The target is a putative bacterial peroxidase. Its site is largely helical, with a hydrophobic patch bordered by basic side chains and a neighbouring recess of aromatic and polar residues.

Target sequence: MARIKVIDQIEATGRLKEIYDDLIQKRGQLAEVHKIQSLRPESIVKHIDLYMEIMFSKSELSRAEREMMAIVTSVSNNCHYCQIHHSQALNNYWKDEERLLKLRNNYFNANLSDRELLLCRFAENLTIKPDDFKEPDIIDNLKKTGLSDEAILDATLVVAYFNFVNRIVLSLGVNLENNQGTGYKY

Starting binder: QEELTQEELFDIFDGEMDFLDDILDILEELIAETPPGSEANQRFQAAYEVVLQIYNELAEEMYESLPFGV

Predicted starting complex, target first:
């Protein structure tokens, strides 16, 4: 399924084994999105460090808002892997699977606030047309909701990060893990 | 003792993160309201740094306790 060689835990040696063992000890198993980077072990470490800073740091954007943008970005790129994982993450906050389906199908139907709609529109537009800053100016509209320059940078980093990971997943053929069920019959 | 479900554990971590967020917001306001360089301002900045360190450590624990994904 993956389009390049993936070194599994059983085969891992040296630095990769250390990284894999640490992830399994701390999180219980290896994510396929990390395993696809196994030929460059340090890239896994730096990827997780970047993800933590972008998605969990202190921000004017709530963690739920960042997950919401992750989903909209992943829908815009047609990345099923990231949609599933980050729908699960957002559902820790929303606890409403019907609302999540509406977000994925058409975020206008997900009962979002004005600010949340602008963040979703920002995520979609930056993903689909990153060089199109024509009217209406989405950045100016985000500022009008009261978001600081720091928060707008945070939103930009979320969308850019998910464009980065969506492309890895799509180009290299990363499939859902067995325990997620979407790639397999139940 | 009962073993916490993953959802219950997440809600606990999320609540702790939200509490620390509120403390950081209060400290930001106190820093902004005190004269730069005053003893009070310096104490609020020091407190902010300590609370932020705890926040970052908790965020890492939260990530490690959740199902994988990215």
């Amino acid at each position: 399924m993956a389009r390049i060689k993936v070194i599994d835990q059983i085969e891992a040696t040296g630095r990769l084994k250390e990284i894999y063992d640490d992830l399994i000890q701390k999180r219980g198993q290896l994510a396929e999105v990390h395993k696809i980077q196994s030929l460059r072990p340090e890239s896994i470490v730096k990827h997780i460090d970047l993800y933590m800073e972008i998605m969990f740091s202190k921000s004017e954007l709530s963690r739920a808002e960042r997950e919401m943008m992750a989903i909209v970005t992943s829908v815009s790129n047609n990345c099923h892997y990231c949609q599933i994982h980050h729908s699960q993450a957002l559902n820790n906050y929303w606890k409403d699977e019907e609302r999540l389906l509406k977000l994925r199908n058409n975020y206008f139907n997900a009962n979002l606030s004005d600010r949340e709609l602008l963040l979703c529109r920002f995520a979609e537009n930056l993903t689909i047309k990153p060089d199109d800053f024509k009217e209406p100016d989405i950045i100016d509209n985000l500022k009008k909701t009261g978001l600081s320059d720091e928060a707008i940078l945070d939103a930009t980093l979320v969308v850019a990060y998910f464009n980065f990971v969506n492309r890895i997943v799509l180009s290299l053929g990363v499939n859902l893990e067995n325990n997620q069920g979407t790639g397999y019959k139940y | 003792q009962e073993e916490l479900t993953q959802e219950e554990l997440f809600d606990i971590f999320d609540g702790e993160m939200d509490f620390l967020d509120d403390i950081l917001d209060i400290l930001e306001e106190l820093i902004a309201e005190t004269p730069p360089g005053s003893e009070a301002n310096q104490r609020f900045q020091a407190a902010y740094e300590v609370v932020l360190q705890i926040y970052n450590e908790l965020a890492e624990e939260m990530y490690e306790s959740l199902p994988f994904g990215v």

The binder's first helix sets acidic residues against target K58, R63 and K95. Its second helix lies across target I48, Y51, M52 and F56, and its tail reaches target H85 and H86. All structures and outcomes here come from computation, not experiment. Each mutant is compared with the parent, the best design up to that point.

## Mutant 1

In silico, the affinity of F10I/A59P/F68L falls far below the parent's. No reliable pose emerges, so the new contacts are unknown. In the parent, binder F10 rests on target N92 and Y93, A59 on target F56, and F68 near target H85. Proline probably disrupts the second helix, though the loss of either aromatic ring could also matter.

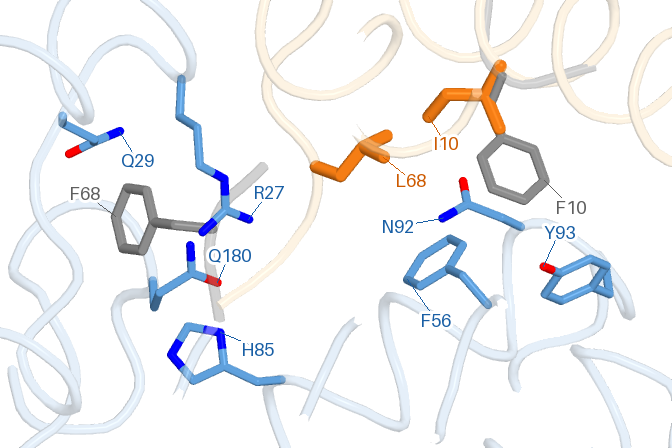
F68L and F10I overlaid on the parent's pose, with old side chains gray, new ones orange, and target residues, including H85, N92 and Y93, blue. The close-ups each come from a single predicted structure, whose polar contacts are dashed; a bond that most other predictions lack is treated as absent in the text.

## Mutant 2

Here Y63F/V70P keeps predicted binding steady. In the second helix, F63 still covers target I48, Y51 and M52, leaves F56, and hydrogen bonds to target R27 through backbone. At the tail's end, P70 occupies much the same recess as valine, by target Y51, H86 and Y161. The tyrosine hydroxyl seems dispensable.

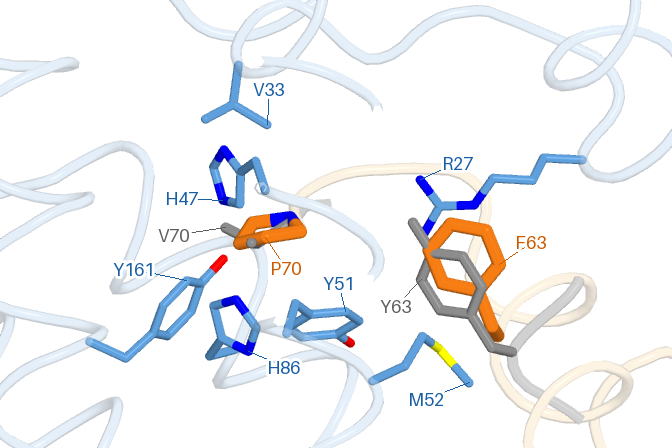
V70P and Y63F with target R27, Y51, M52, H86 and Y161.

## Mutant 3

The D14Q/D18E/F68R mutant, modelled with the target, is seemingly a weaker binder. Both first-helix salt bridges to target R63 disappear: Q14 hydrogen bonds to target Y93, and E18, though still acidic, finds no stable partner. R68 trades the phenyl ring's contacts for a backbone hydrogen bond to target R27. Losing either the charge pairing or the ring could explain the decline.

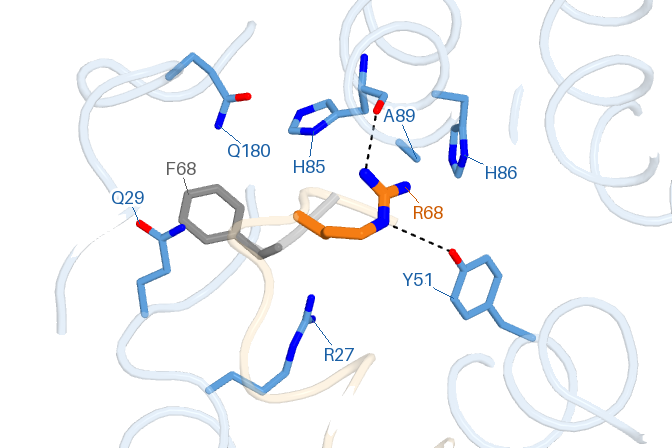
F68R with target R27, Q29, H85 and H86.

## Mutant 4

The computed affinity of E64D/G69N is on par with the parent's. The shorter D64 stays against target K26 but loses the salt bridge. N69, replacing a glycine that only grazes the target, hydrogen bonds to target R27, Y51 and E67. These bonds may merely repay the cost of stripping water from polar groups.

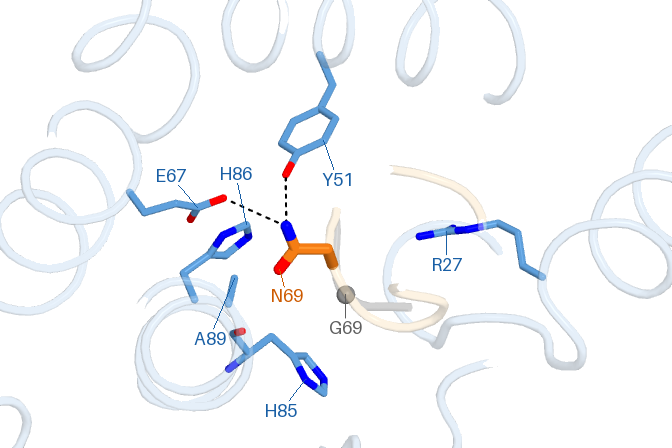
G69N with target R27, Y51, E67 and H86.

## Mutant 5

F10H/Y63E sharply lowers predicted binding. H10 retains contact with target N92 and Y93 and adds a hydrogen bond to the latter. E63 forms a salt bridge with target R27 but no longer reaches I48. The likelier culprit is E63, which puts a carboxylate against the hydrophobic patch where a ring used to lie.

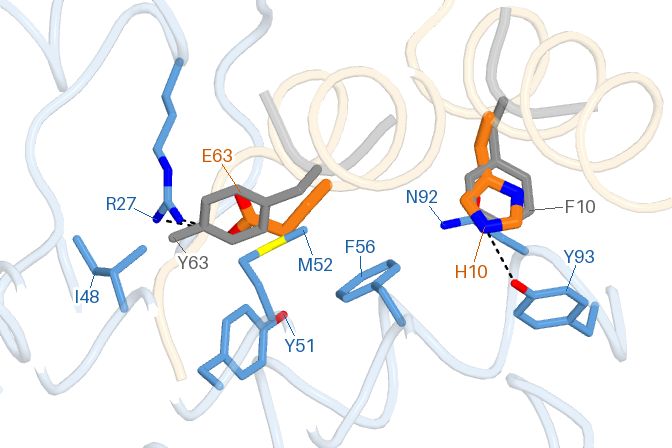
Y63E and F10H with target R27, I48, M52, F56 and Y93.

## Mutant 6

Modelled in the complex, F10M/D18N appears to bind more weakly. M10 touches target N92 but loses Y93, and neutral N18 cannot keep the salt bridge to target R63. Binder D14 and M17 also let go of that arginine, suggesting that this stretch of the first helix holds on as a unit.

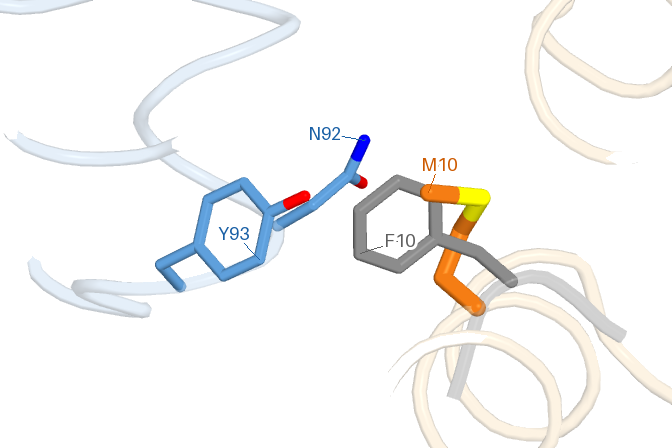
F10M with target N92 and Y93.

## Mutant 7

In silico, Y55F/P67V matches the parent's affinity. F55, in the second helix, gives up the hydrogen bond to the backbone of target F56 but still lies against target S57 and K58, so the ring appears to matter more than the hydroxyl. Neither proline nor valine at binder position 67 makes lasting contact.

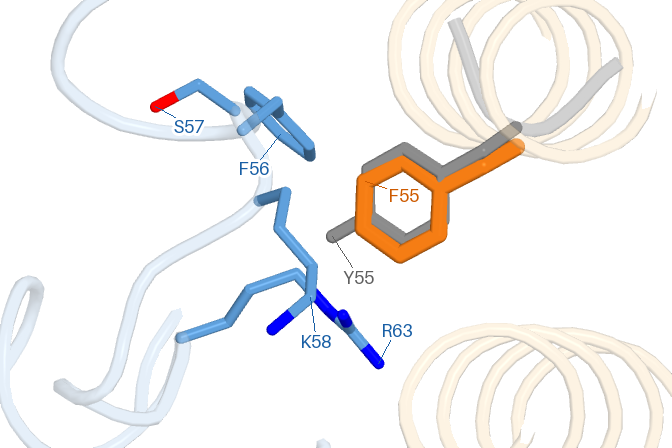
Y55F with target F56, S57 and K58.

## Mutant 8

Here L24W/G69L leaves predicted binding about level, although the pose moves. W24 meets only target K58, as leucine did. L69 reaches target F56 and forms a backbone hydrogen bond with R27, while binder Y63 loses its contact with F56 and its hydrogen bond to R27. Gains and losses may cancel.

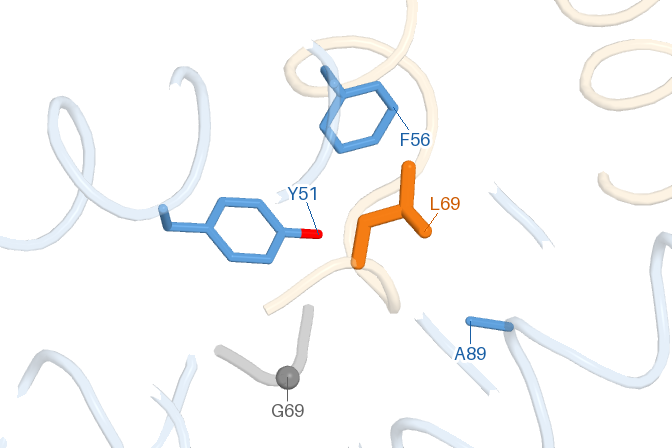
G69L near target Y51, F56 and A89, with the old binder overlaid on the new pose.

## Mutant 9

The E64D/F68T mutant is seemingly a stronger binder in the model. D64 again loses the salt bridge to target K26 while touching K26 and R27. T68 exchanges the phenylalanine's contacts around target H85 for backbone hydrogen bonds to target R27 and Y184. Since E64D brought no gain alongside G69N, a reseated tail is a plausible cause, though threonine is not tested alone. Both mutations pass into the new parent.

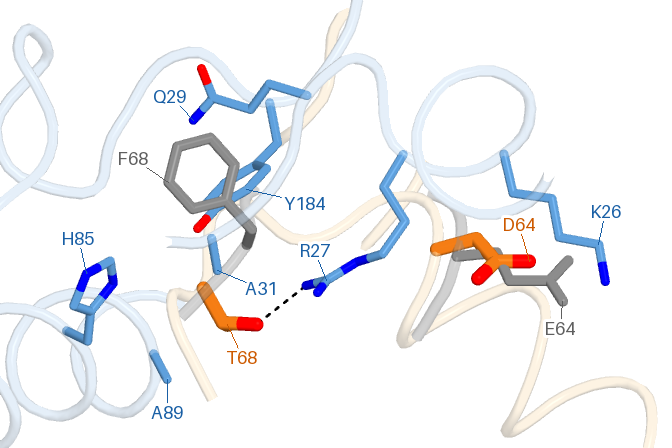
F68T and E64D with target K26, R27, H85 and Y184.

## Mutant 10

The computed affinity of L24Q/P67A declines relative to the new parent. Q24 still touches target K58, but neighbouring binder D21 loses its salt bridge to that lysine. In the tail, A67 keeps target Y184 and loses T182. A less hydrophobic partner for the lysine's stem or a floppier tail could be responsible.

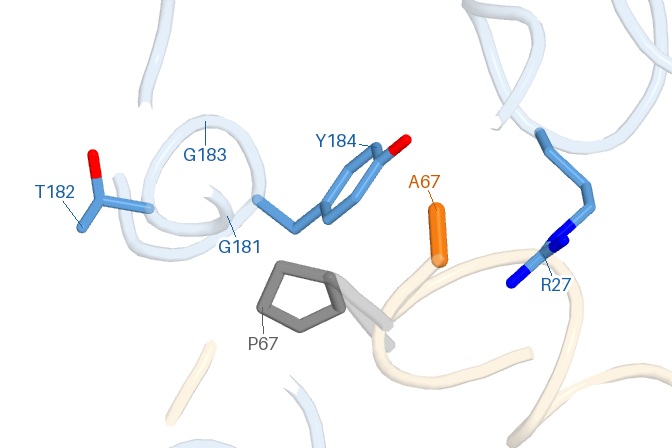
P67A with target R27, T182 and Y184.

## Mutant 11

D11P/Y63F greatly reduces predicted binding. P11 forfeits the salt bridge to target K95, and binder E7 loses contact with it too. F63 sits on the hydrophobic patch much as in mutant 2, where it was tolerated. Suspicion therefore falls on proline, which removes a charge and probably distorts the first helix.

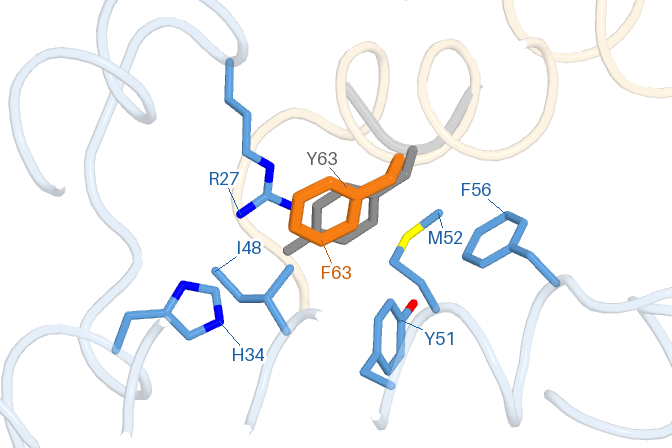
Y63F with target R27, I48, Y51 and M52.

## Mutant 12

In the modelled complex, D18G/L66R looks a much weaker binder. G18 abandons target R63, and glycine also tends to destabilize helices. In the tail, R66 replaces a marginally engaged leucine and gains a salt bridge to target E67 and a hydrogen bond to Y51. These do not rescue the mutant, and burying arginine may carry its own cost.

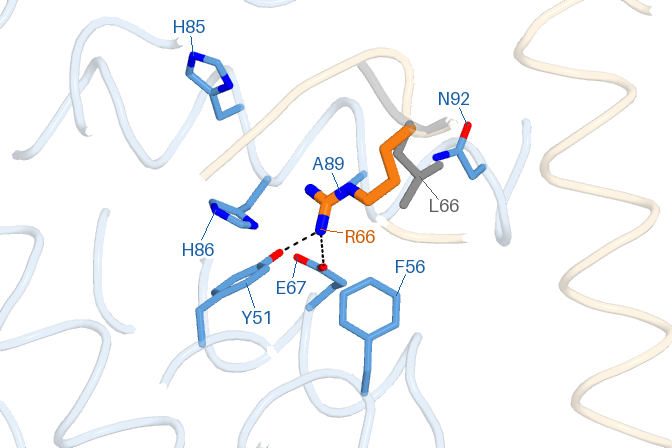
L66R with target Y51, E67 and A89.

## Mutant 13

In silico, F10Y/M62D drops far below the parent in affinity. The complex cannot be modelled reliably, so only the old contacts offer clues. Binder M62 lies against target F56, an unsuitable neighbour for a charged aspartate. Tyrosine is a milder change beside target N92 and Y93, but it cannot be cleared.

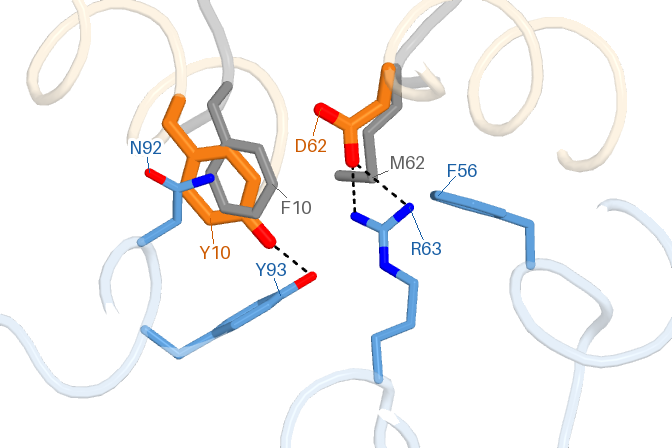
F10Y and M62D with target F56, N92 and Y93.

## Mutant 14

Here Y63F/T68F/G69Y raises predicted binding. F63 stays on the hydrophobic patch. The restored F68 gives up threonine's backbone hydrogen bonds and settles on target A89 and N92, away from its original spot. Y69, where glycine had a backbone hydrogen bond to target H85, now lies against target F56 and A89 and hydrogen bonds to Y93 and, through backbone, R27. The rings probably fill the site better together, but none can be credited alone. This mutant becomes the parent.

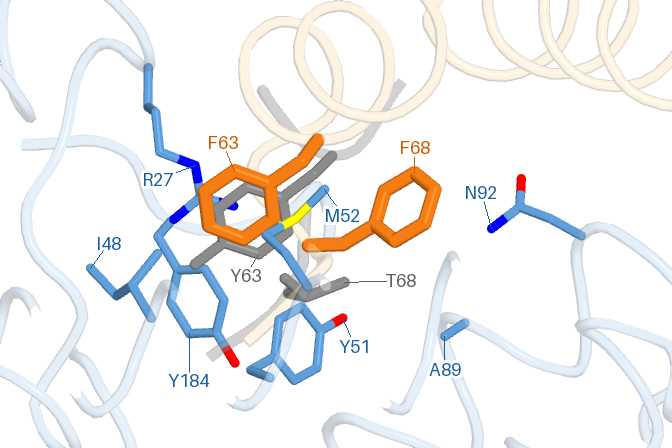
Y63F and T68F with target I48, Y51, M52, A89 and N92.

## Mutant 15

Modelled with the target, E60R/F63L/D64S is seemingly a far weaker binder. R60 only brushes target M52, as glutamate did, and S64 remains by target K26 without a complementary charge. L63 loses target I48 and the backbone hydrogen bond to R27, and binder P67 and Y69 lose their bonds to R27 as well. Leucine may be too small to brace this region.

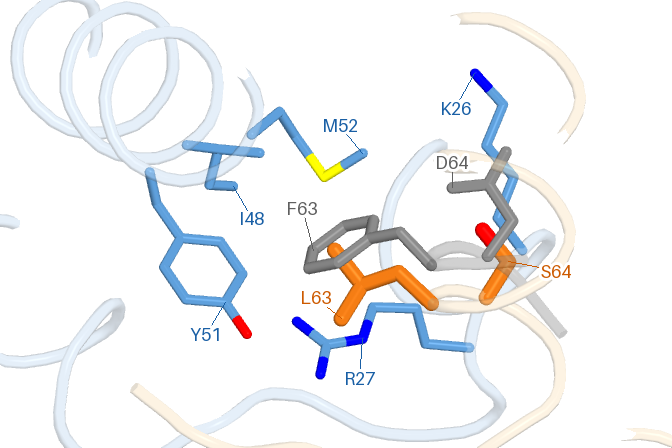
F63L and D64S with target K26, R27, I48, Y51 and M52.

## Mutant 16

The computed affinity of Y55F/E60W improves over the parent's. F55 again sheds its hydrogen bond while staying on target S57 and K58. W60 turns a nearly idle second-helix position into a broad contact with target I48, D49 and M52. Because Y55F made no apparent difference in mutant 7, the indole's coverage of the hydrophobic patch is the likelier source of the gain. Both mutations are carried forward.

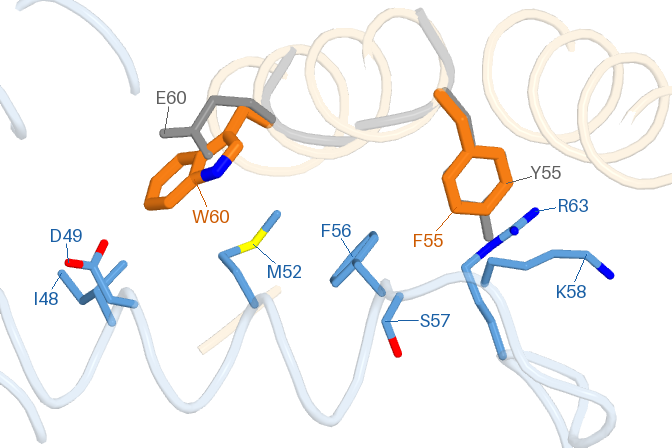
Y55F and E60W with target I48, D49, M52, S57 and K58.

## Mutant 17

D64E/F68K lowers predicted binding. E64 regains the salt bridge to target K26, but K68 leaves target A89 and N92 for Y184, and binder Y69 loses its hydrogen bond to target Y93. Disrupting the tail's aromatic pair apparently costs more than the salt bridge returns.

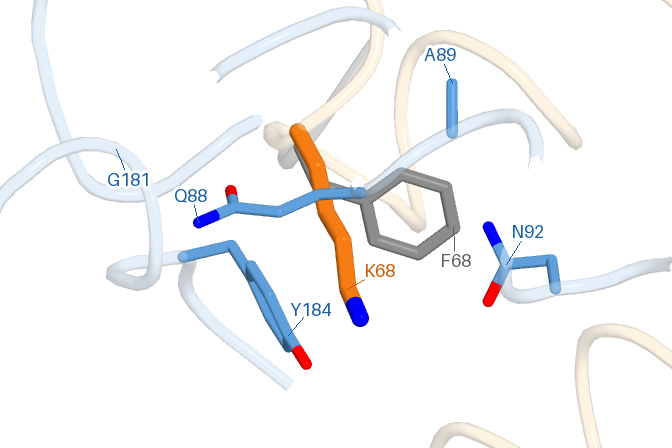
F68K with target A89, N92 and Y184.

## What the predictions favor

The best design is mutant 16, predicted to bind far better than the start, with a confidently modelled interface. It carries Y55F, E60W, Y63F, E64D and G69Y, with position 68 back at phenylalanine.

Final binder: QEELTQEELFDIFDGEMDFLDDILDILEELIAETPPGSEANQRFQAAYEVVLQIFNELAWEMFDSLPFYV

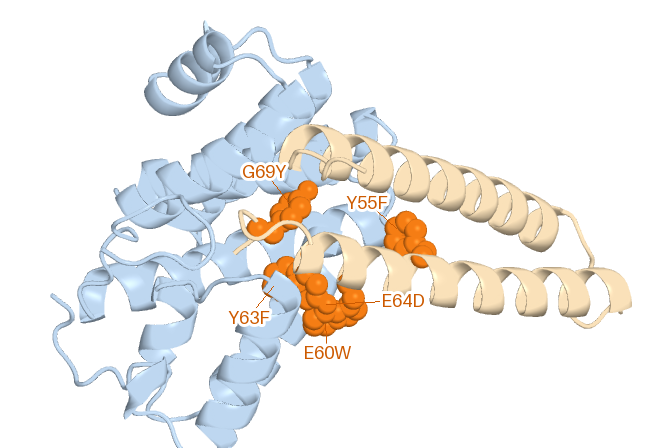
The final complex, with the target pale blue, the binder pale orange, and side chains that differ from the start as orange spheres.

The predictions favor an aromatic second helix: tryptophan at binder position 60 and phenylalanine or tyrosine at 63 over the patch around target I48 and M52, and either of those two rings at 55 against target S57 and K58. Binder A59 and M62 supply nonpolar contact with target F56. In the tail, they favor F68 with Y69 around target A89, N92 and Y93, although threonine at 68 also serves when 69 is glycine.

On the first helix, they favor keeping the acids: D11 for target K95, D14 and D18 for target R63, and D21 and D25 for target K58. Every mutant that replaces binder D18 or F10 fares worse, always alongside other changes, so both are prudent to retain. The salt bridge from binder position 64 to target K26 appears optional.

The models argue against proline within the helices, acids at binder positions 62 and 63, leucine at 63, and basic residues at 68, though each was tried only in combination. A new salt bridge does not appear to make up for lost aromatic contact.